Scientist: The target is a polymerase nucleotidyl transferase domain-containing protein from Nitrososphaerota, possibly just one domain of it, and the binder is a nanobody.

Target sequence: MSRESSFDIYIEEGKRLSYLFRNLRKILQDVKYEINLLLPGSEVYLFGSTAKERYTALSDVDLLVVSDVNDSEKITMVKSTLKRKYIDYPFEFHIVDRSTYERWYKRFLSEDELVKI

Starting nanobody: QVQLQESGGGLVQAGGSLRLSCAASGRISSNLAIGWFRQAPGKEREFVAAILWSSGKTNYADSVKGRFTISRDNAKNTVYLQMNSLKPEDTAVYYCAAEYLFSRAGGEDYWGQGTQVTVSS

Here is the predicted structure of the unmutated complex.
Amino acid sequence: MSRESSFDIYIEEGKRLSYLFRNLRKILQDVKYEINLLLPGSEVYLFGSTAKERYTALSDVDLLVVSDVNDSEKITMVKSTLKRKYIDYPFEFHIVDRSTYERWYKRFLSEDELVKI
Amino acid sequence: QVQLQESGGGLVQAGGSLRLSCAASGRISSNLAIGWFRQAPGKEREFVAAILWSSGKTNYADSVKGRFTISRDNAKNTVYLQMNSLKPEDTAVYYCAAEYLFSRAGGEDYWGQGTQVTVSS
Repeated sequence: MSRESSFDIYIEEGKRLSYLFRNLRKILQDVKYEINLLLPGSEVYLFGSTAKERYTALSDVDLLVVSDVNDSEKITMVKSTLKRKYIDYPFEFHIVDRSTYERWYKRFLSEDELVKI
Repeated sequence: QVQLQESGGGLVQAGGSLRLSCAASGRISSNLAIGWFRQAPGKEREFVAAILWSSGKTNYADSVKGRFTISRDNAKNTVYLQMNSLKPEDTAVYYCAAEYLFSRAGGEDYWGQGTQVTVSS
């Protein structure tokens, strides 16, 4: 029985990630819905290499969540809940309150660096 | 964690210049944004200028564009605000502040204690 080569393993992982990125918009609408169940009224943005469409098989999909909630314990629980629900996706959730978003993020990020979902 | 210490405030005549310093210590990382905010008596704290540590990209409030310049010295972990053509309405306590953009630990602003700038007419 021949063993699968490291190259074959890499090719299969690349195919899986490419499929995920092709369907990313649909999955992100589900993610936005789930985020708003946990943190009502939140805005969700795609940023980083994925927002610029420069993703690779090793890239995370970085999501910025702008919420009115700034309770750190609740934010931690929400991030854990989302990570568990989307364990099979390379999502990273960054949750900030609206004042922090306005004060810092909005000043330095262009529209091709932040894509609203 | 970053700690911030402002210096360089004082009394200056209208039309004069002043340079504020913000010494950063602790964790300095590529995703650190450092900037200046100011608060005049009876007014809300307002943005003045900020710089991204990694790229040097800057942002300025409209009221200070062309008069103020923000810069950094990587060797000294210090951010400067050069304030030229000062006006009495620039009188305020100036605060250095910082944020780690996209931090896994969540968003937390870090603030200095403030330094007084007084511009006499």

What does the site look like, numbering each chain sequentially rather than by an antibody scheme?

Colleague: It is a helical stretch of the target bearing Arg103, Trp104, Tyr105, Arg107 and Phe108, beside strands bearing Phe47, Glu92, His94 and Val96. All the structures and outcomes here are computed predictions, with no binding measurements behind them.

Scientist: Each trial mutates the incumbent, our best nanobody so far. Ala50 in CDR2 rests against target Phe108. Would Ala50Trp hurt the binder's grip?

Colleague: Yes, it is predicted to weaken binding. The tryptophan reaches target Trp104 and Arg107 too, and other contacts appear, but binder Lys57 stops packing on target Phe108. The large ring may crowd a site that suits alanine.

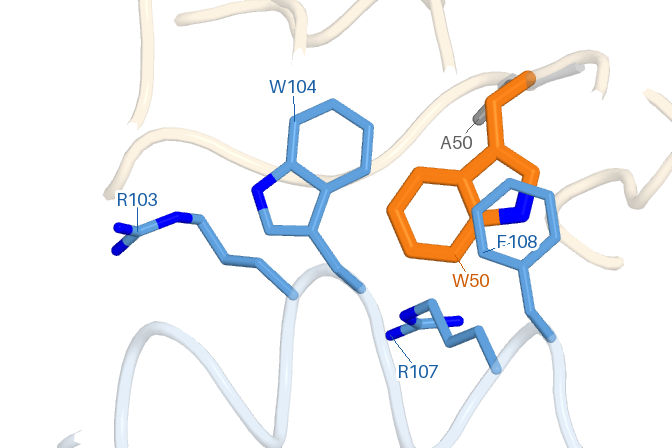
Ala50Trp near target Arg103, Trp104, Arg107 and Phe108, with the old side chain gray, the new one orange and target residues blue. These views use one predicted model apiece and draw its polar contacts as dashes; only those that persist from model to model count as bonds in the text.

Scientist: In CDR3, Glu99 touches target Thr100 and Trp104, and Leu101 touches target Tyr105. True or false: Glu99Leu/Leu101Lys strengthens binding.

Colleague: False; predicted binding gets weaker. Leu99 adds target Tyr105, but Lys101 only grazes that ring, and binder Asn59 and Phe102 lose some packing. Giving up leucine's hydrophobic contact is a plausible cost, though the mutations aren't separated.

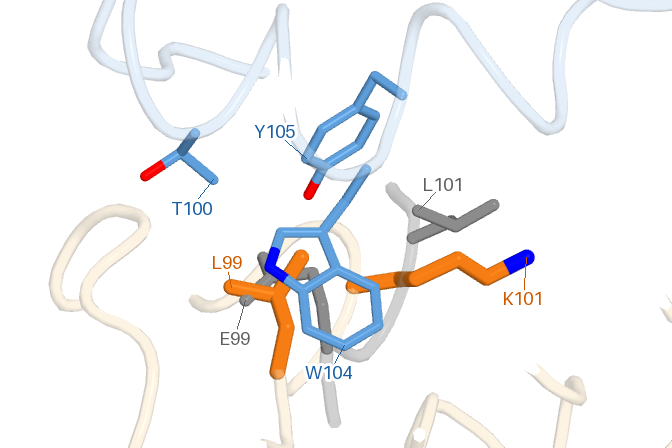
Glu99Leu/Leu101Lys beside target Thr100, Trp104 and Tyr105.

Scientist: Gly107 in CDR3 has no lasting contact with the target. Would Gly107Pro help or hurt?

Colleague: Help, in the prediction, so this becomes the incumbent. Proline settles against target Val96. Its ring probably supplies a compact hydrophobic contact while restraining a loop that glycine leaves flexible.

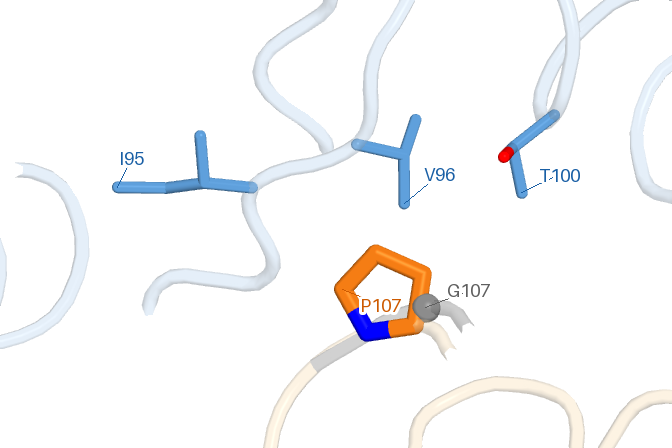
Gly107Pro near target Ile95, Val96 and Thr100.

Scientist: Leu52 in CDR2 now lies against target Tyr55 and Phe108. Tell me whether Leu52Trp affects binding.

Colleague: It doesn't appear to in the model, so leucine stays. Tryptophan keeps target Phe108 and trades Tyr55 for Leu109. One hydrophobic contact may simply replace another.

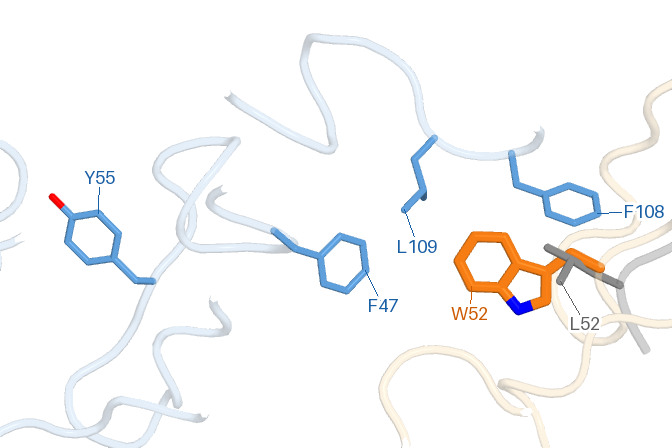
Leu52Trp among target Phe47, Tyr55, Phe108 and Leu109.

Scientist: Arg104 in CDR3 makes a salt bridge with target Glu92 and a backbone hydrogen bond to target Lys79. Would Arg104Lys loosen the grip?

Colleague: No, predicted binding holds steady, and we keep arginine. Lysine preserves the backbone bond and the positive charge but loses the salt bridge, suggesting that this particular pairing is dispensable.

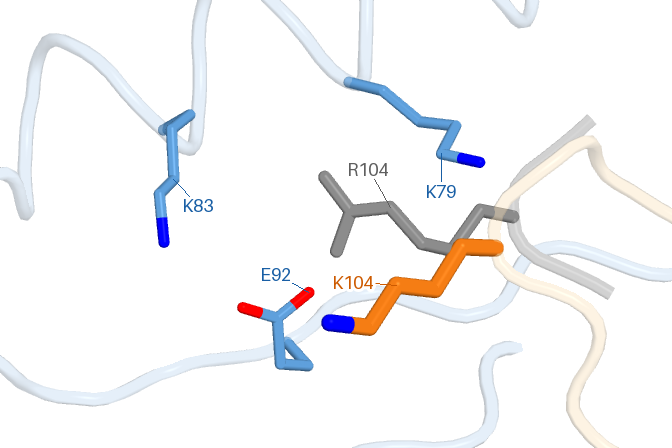
Arg104Lys near target Lys79, Lys83 and Glu92.

Scientist: Back to Leu52, against target Tyr55 and Phe108. True or false: Leu52Asn strengthens binding.

Colleague: False; binding is expected to weaken. Asparagine retains only target Phe108. Since tryptophan also loses Tyr55 and is tolerated, the likelier problem is a small polar amide offering too little hydrophobic surface.

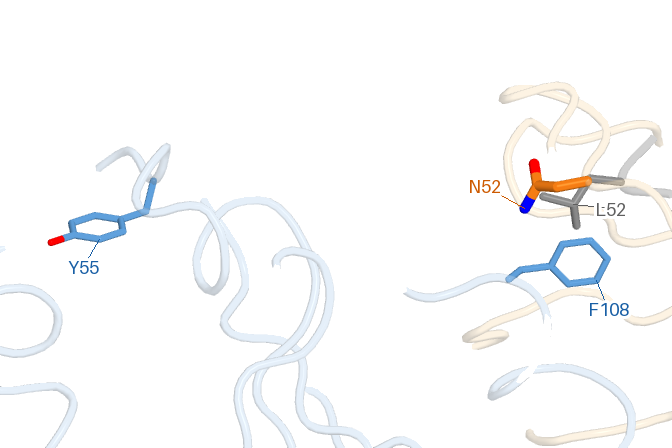
Leu52Asn beside target Tyr55 and Phe108.

Scientist: Tyr100 in CDR3 just brushes target Tyr105. Would Tyr100Met help or hurt?

Colleague: Neither, really, as modelled, so the incumbent stands. Methionine makes the same glancing contact, and this side chain probably contributes little to the interface.

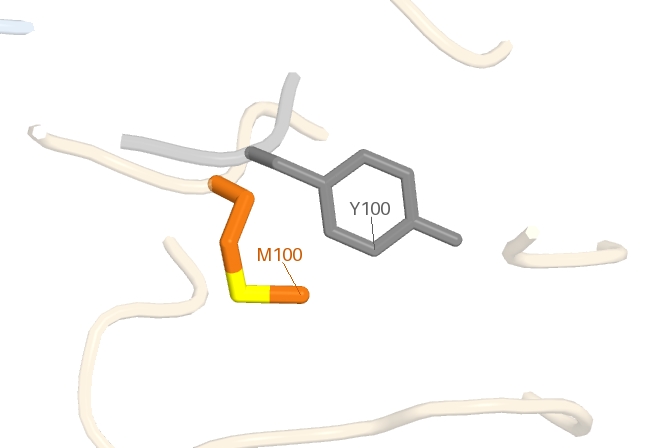
Tyr100Met, with no target residue close enough to be drawn.

Scientist: Glu99 sits against target Trp104, and Leu101 against target Tyr105. Tell me whether Glu99Ala/Leu101Asp affects binding.

Colleague: It seems to: predicted binding is far weaker. No reliable bound arrangement emerges, so there are no new contacts to read. Shrinking one side chain and charging the other could strip the packing from those aromatic rings, but neither mutation can be blamed alone.

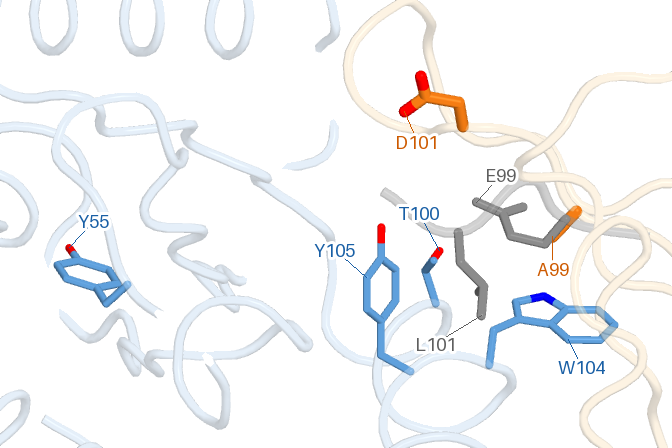
Glu99Ala/Leu101Asp with target Tyr55, Thr100, Trp104 and Tyr105.

Scientist: Ser103 in CDR3 only skims target His94. Would Ser103Glu hurt the grip?

Colleague: Yes, the model predicts weaker binding. Glutamate finds no stable partner and the nanobody shifts. Binder Arg104 loses its salt bridge to target Glu92, and binder Pro107 leaves target Val96. A negative charge may be unwelcome near the target's acidic residues.

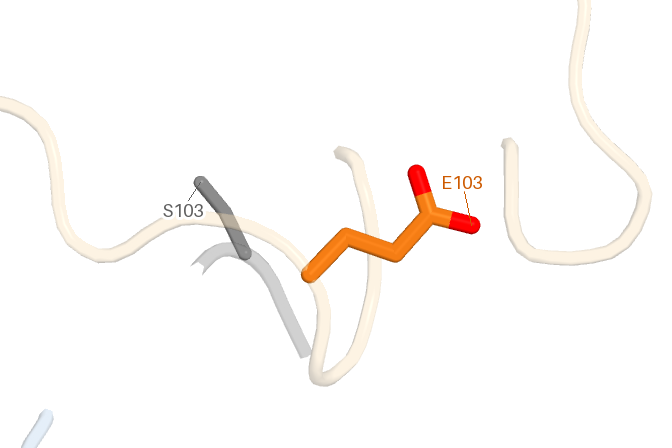
Ser103Glu, with no target residue near enough to show.

Scientist: Glu99 contacts target Trp104, and Pro107 contacts target Val96. True or false: Glu99Lys/Pro107Gly strengthens binding.

Colleague: False; computed binding gets weaker. Lys99 still touches target Trp104, and binder Asp109 gains packing there, but glycine loses target Val96. Undoing the helpful proline could account for the result, leaving lysine's own effect uncertain.

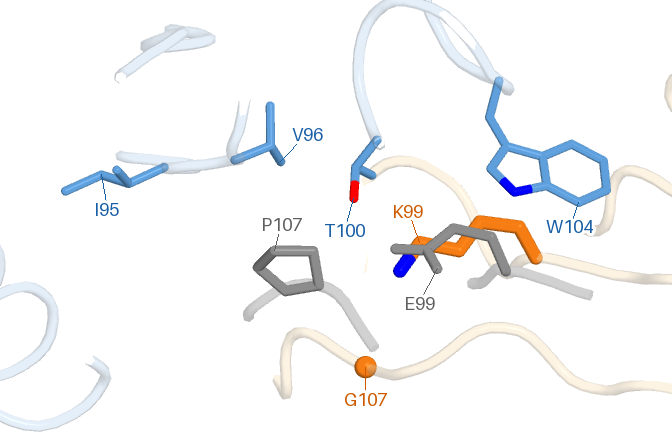
Glu99Lys/Pro107Gly near target Ile95, Val96, Thr100 and Trp104.

Scientist: With Pro107 resting on target Val96, would Pro107Leu help or hurt?

Colleague: Hurt, by the prediction. Leucine keeps target Val96 and also reaches Asn70 and Ile75, so lost contact isn't the explanation. Proline's value may lie largely in shaping the backbone.

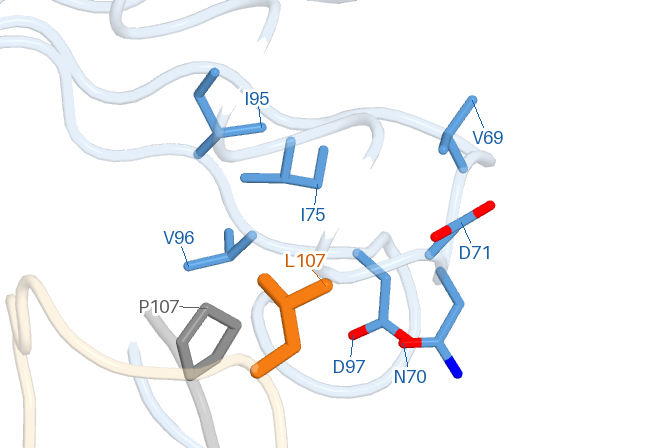
Pro107Leu near target Asn70, Ile75 and Val96.

Scientist: Ser30 in CDR1 hydrogen bonds to target Thr56. Phe102 in CDR3 nestles among target Phe47, Tyr55, Leu58, His94, Tyr105 and Leu109, with a backbone hydrogen bond to that Tyr105. Tell me whether Ser30Thr/Phe102Val affects binding.

Colleague: It seems to: modelled binding weakens greatly. Thr30 has no steady partner. Val102 keeps the backbone bond but packs only against target Phe47 and His94. Valine probably underfills this largely hydrophobic pocket, although the lost CDR1 bond may also matter.

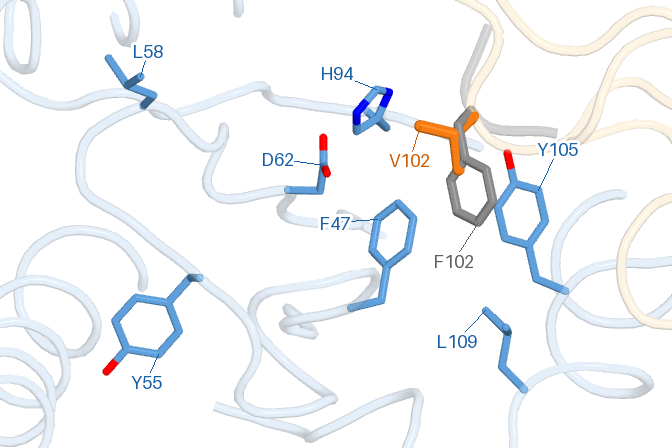
Phe102Val among target Phe47, Tyr55, Leu58, His94, Tyr105 and Leu109.

Scientist: Phe102 occupies that pocket, and Pro107 touches target Val96. Would Phe102Tyr/Pro107Ile hurt the grip?

Colleague: Yes, weaker binding is predicted. Tyr102 keeps the backbone bond but loses target Tyr55, Leu58 and Leu109. Ile107 adds target Asp97 and Thr100, while binder Asp109 loses its hydrogen bond to target Trp104. The pocket may accommodate a hydroxyl poorly, or removing proline may be enough.

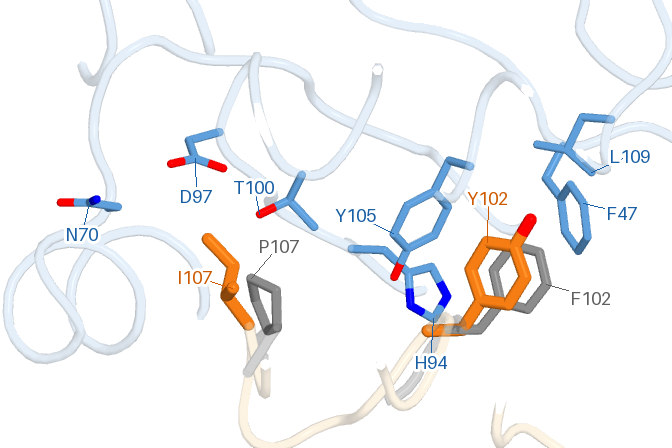
Phe102Tyr/Pro107Ile near target Phe47, His94, Asp97, Thr100, Tyr105 and Leu109.

Scientist: Leu101 leans on target Tyr105. True or false: Leu101Pro strengthens binding.

Colleague: False; predicted binding is much weaker, and the model cannot place the nanobody with confidence. Proline removes a backbone NH and restricts the chain's angles, which here might distort the loop right beside binder Phe102.

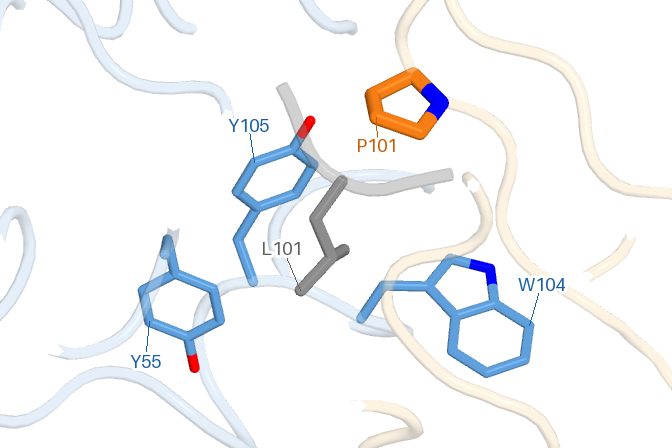
Leu101Pro laid onto the earlier design's pose, with target Tyr55, Trp104 and Tyr105.

Scientist: Glu99 lies against target Trp104. Would Glu99Asn help or hurt?

Colleague: Help, according to the model, and it joins Pro107 in the new incumbent. Asparagine keeps target Trp104, binder Leu101 and Asp109 now pack there too, and binder Arg104 gains packing on target Glu92. A neutral residue may sit more comfortably against the ring than a charged one.

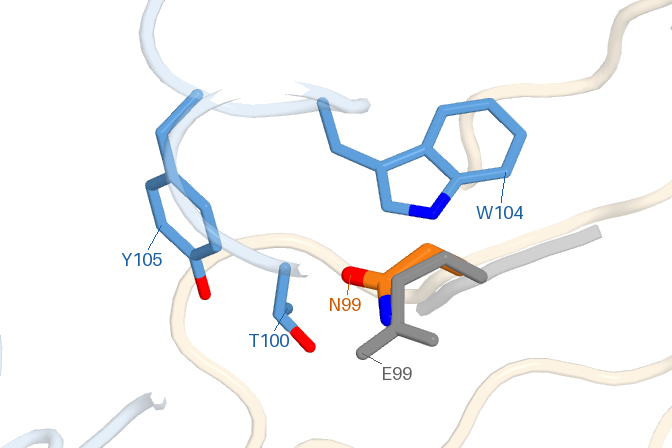
Glu99Asn beside target Thr100, Trp104 and Tyr105.

Scientist: Ala105 in CDR3 has no regular target partner. Tell me whether Ala105Glu affects binding.

Colleague: It doesn't appear to in the prediction, so alanine remains. Glutamate finds no partner either, and probably faces solvent, where a charge costs little.

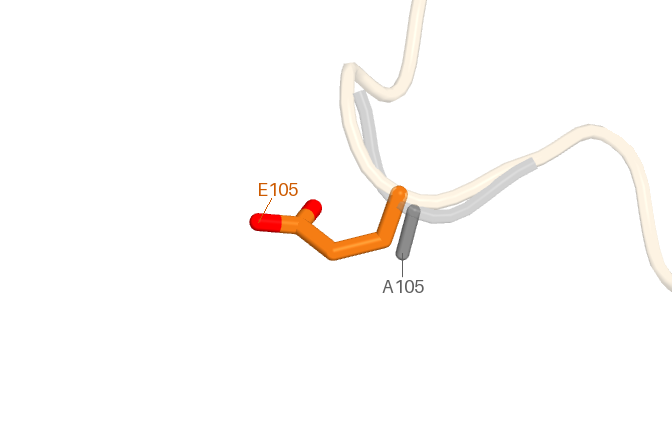
Ala105Glu, with no target residue within drawing range.

Scientist: Ser54 in CDR2 makes no consistent target contact, while Asn99 touches target Trp104. Would Ser54Gly/Asn99Phe hurt the grip?

Colleague: No, it is predicted to improve it, and both mutations enter the incumbent. Gly54 stays clear of the target. Phe99 spans target Thr100, Trp104 and Tyr105, though binder Asp109 gives up packing on that tryptophan. Aromatic packing is a plausible benefit, but Leu99 reached the same residues in a losing pair, and glycine's share isn't isolated.

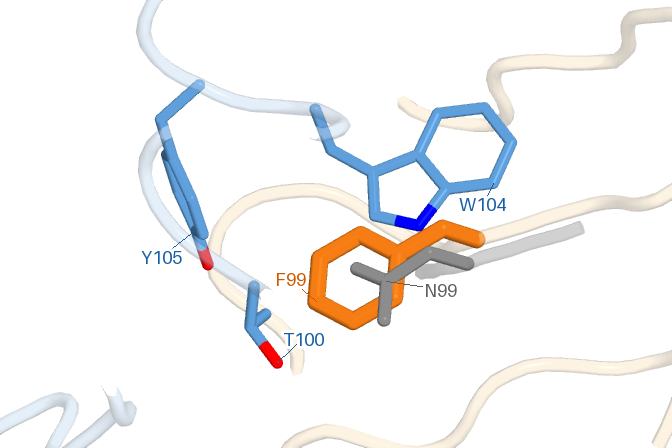
Asn99Phe beside target Thr100, Trp104 and Tyr105.

Scientist: Ala33 in CDR1 touches target Trp104 and Phe108, and binder Arg104 now forms salt bridges with target Asp60 and Glu92. True or false: Ala33Asp/Arg104Tyr strengthens binding.

Colleague: False; binding is expected to be far weaker. Asp33 loses target Phe108. Tyr104 trades the salt bridges for packing on target Lys79, His94 and Ile95, plus a hydrogen bond to that isoleucine's backbone. Despite gains elsewhere, binder Phe37 and Ala97 come off target Trp104. Burying aspartate against aromatic rings could be costly, as could removing the positive charge.

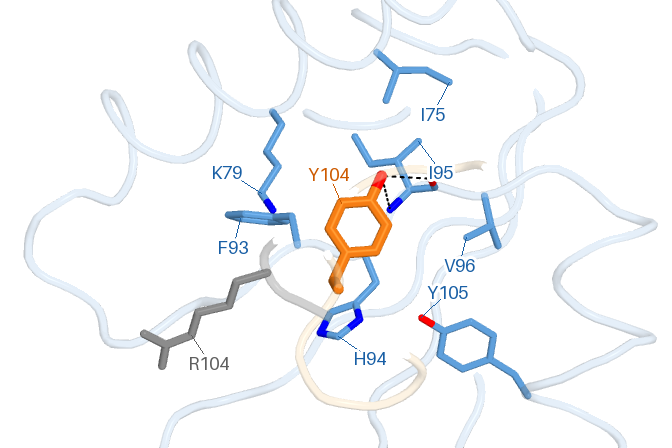
Arg104Tyr near target Lys79, His94 and Ile95.

Scientist: Which design comes out best overall?

Colleague: The one carrying Ser54Gly/Glu99Phe/Gly107Pro. It is predicted to bind far better than the starting nanobody, with a confidently modelled interface.

Final sequence: QVQLQESGGGLVQAGGSLRLSCAASGRISSNLAIGWFRQAPGKEREFVAAILWGSGKTNYADSVKGRFTISRDNAKNTVYLQMNSLKPEDTAVYYCAAFYLFSRAGPEDYWGQGTQVTVSS

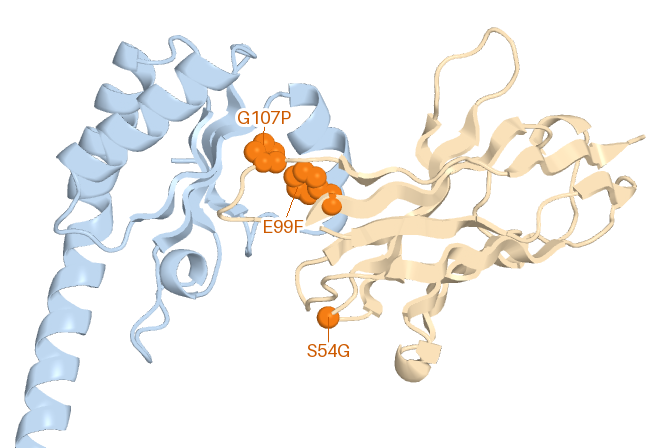
The whole final complex, with the target pale blue, the binder pale orange and the side chains that differ from the start as orange spheres.

Scientist: So what does this target want from a binder?

Colleague: The predictions favor nonpolar cover for its aromatic residues. Binder Phe99 and Leu101 cover target Trp104 and Tyr105, while binder Phe102 fills the pocket by target Phe47 and His94. Around target Phe108, they favor a small Ala50 and a sizeable hydrophobe at binder position 52, either leucine or tryptophan. Beside target Val96, proline at binder position 107 beats both glycine and leucine.

Polar contacts complete the modelled interface. Binder Lys57 and Asn59 hydrogen bond to the target's backbone, and binder Asp109 pairs with target Arg103, though no trial mutates them. Arginine or lysine serves at binder position 104, while positions 100 and 105 tolerate the changes tried.

On the binder, the predictions argue against tryptophan at 50, asparagine at 52, proline at 101 and glutamate at 103. Less certainly, since those mutations come in pairs, they argue against charge at 33 or 101 and against replacing Phe102. Extra contacts alone don't secure better predicted binding, so each side chain should suit both its patch of the target and the shape of its own loop.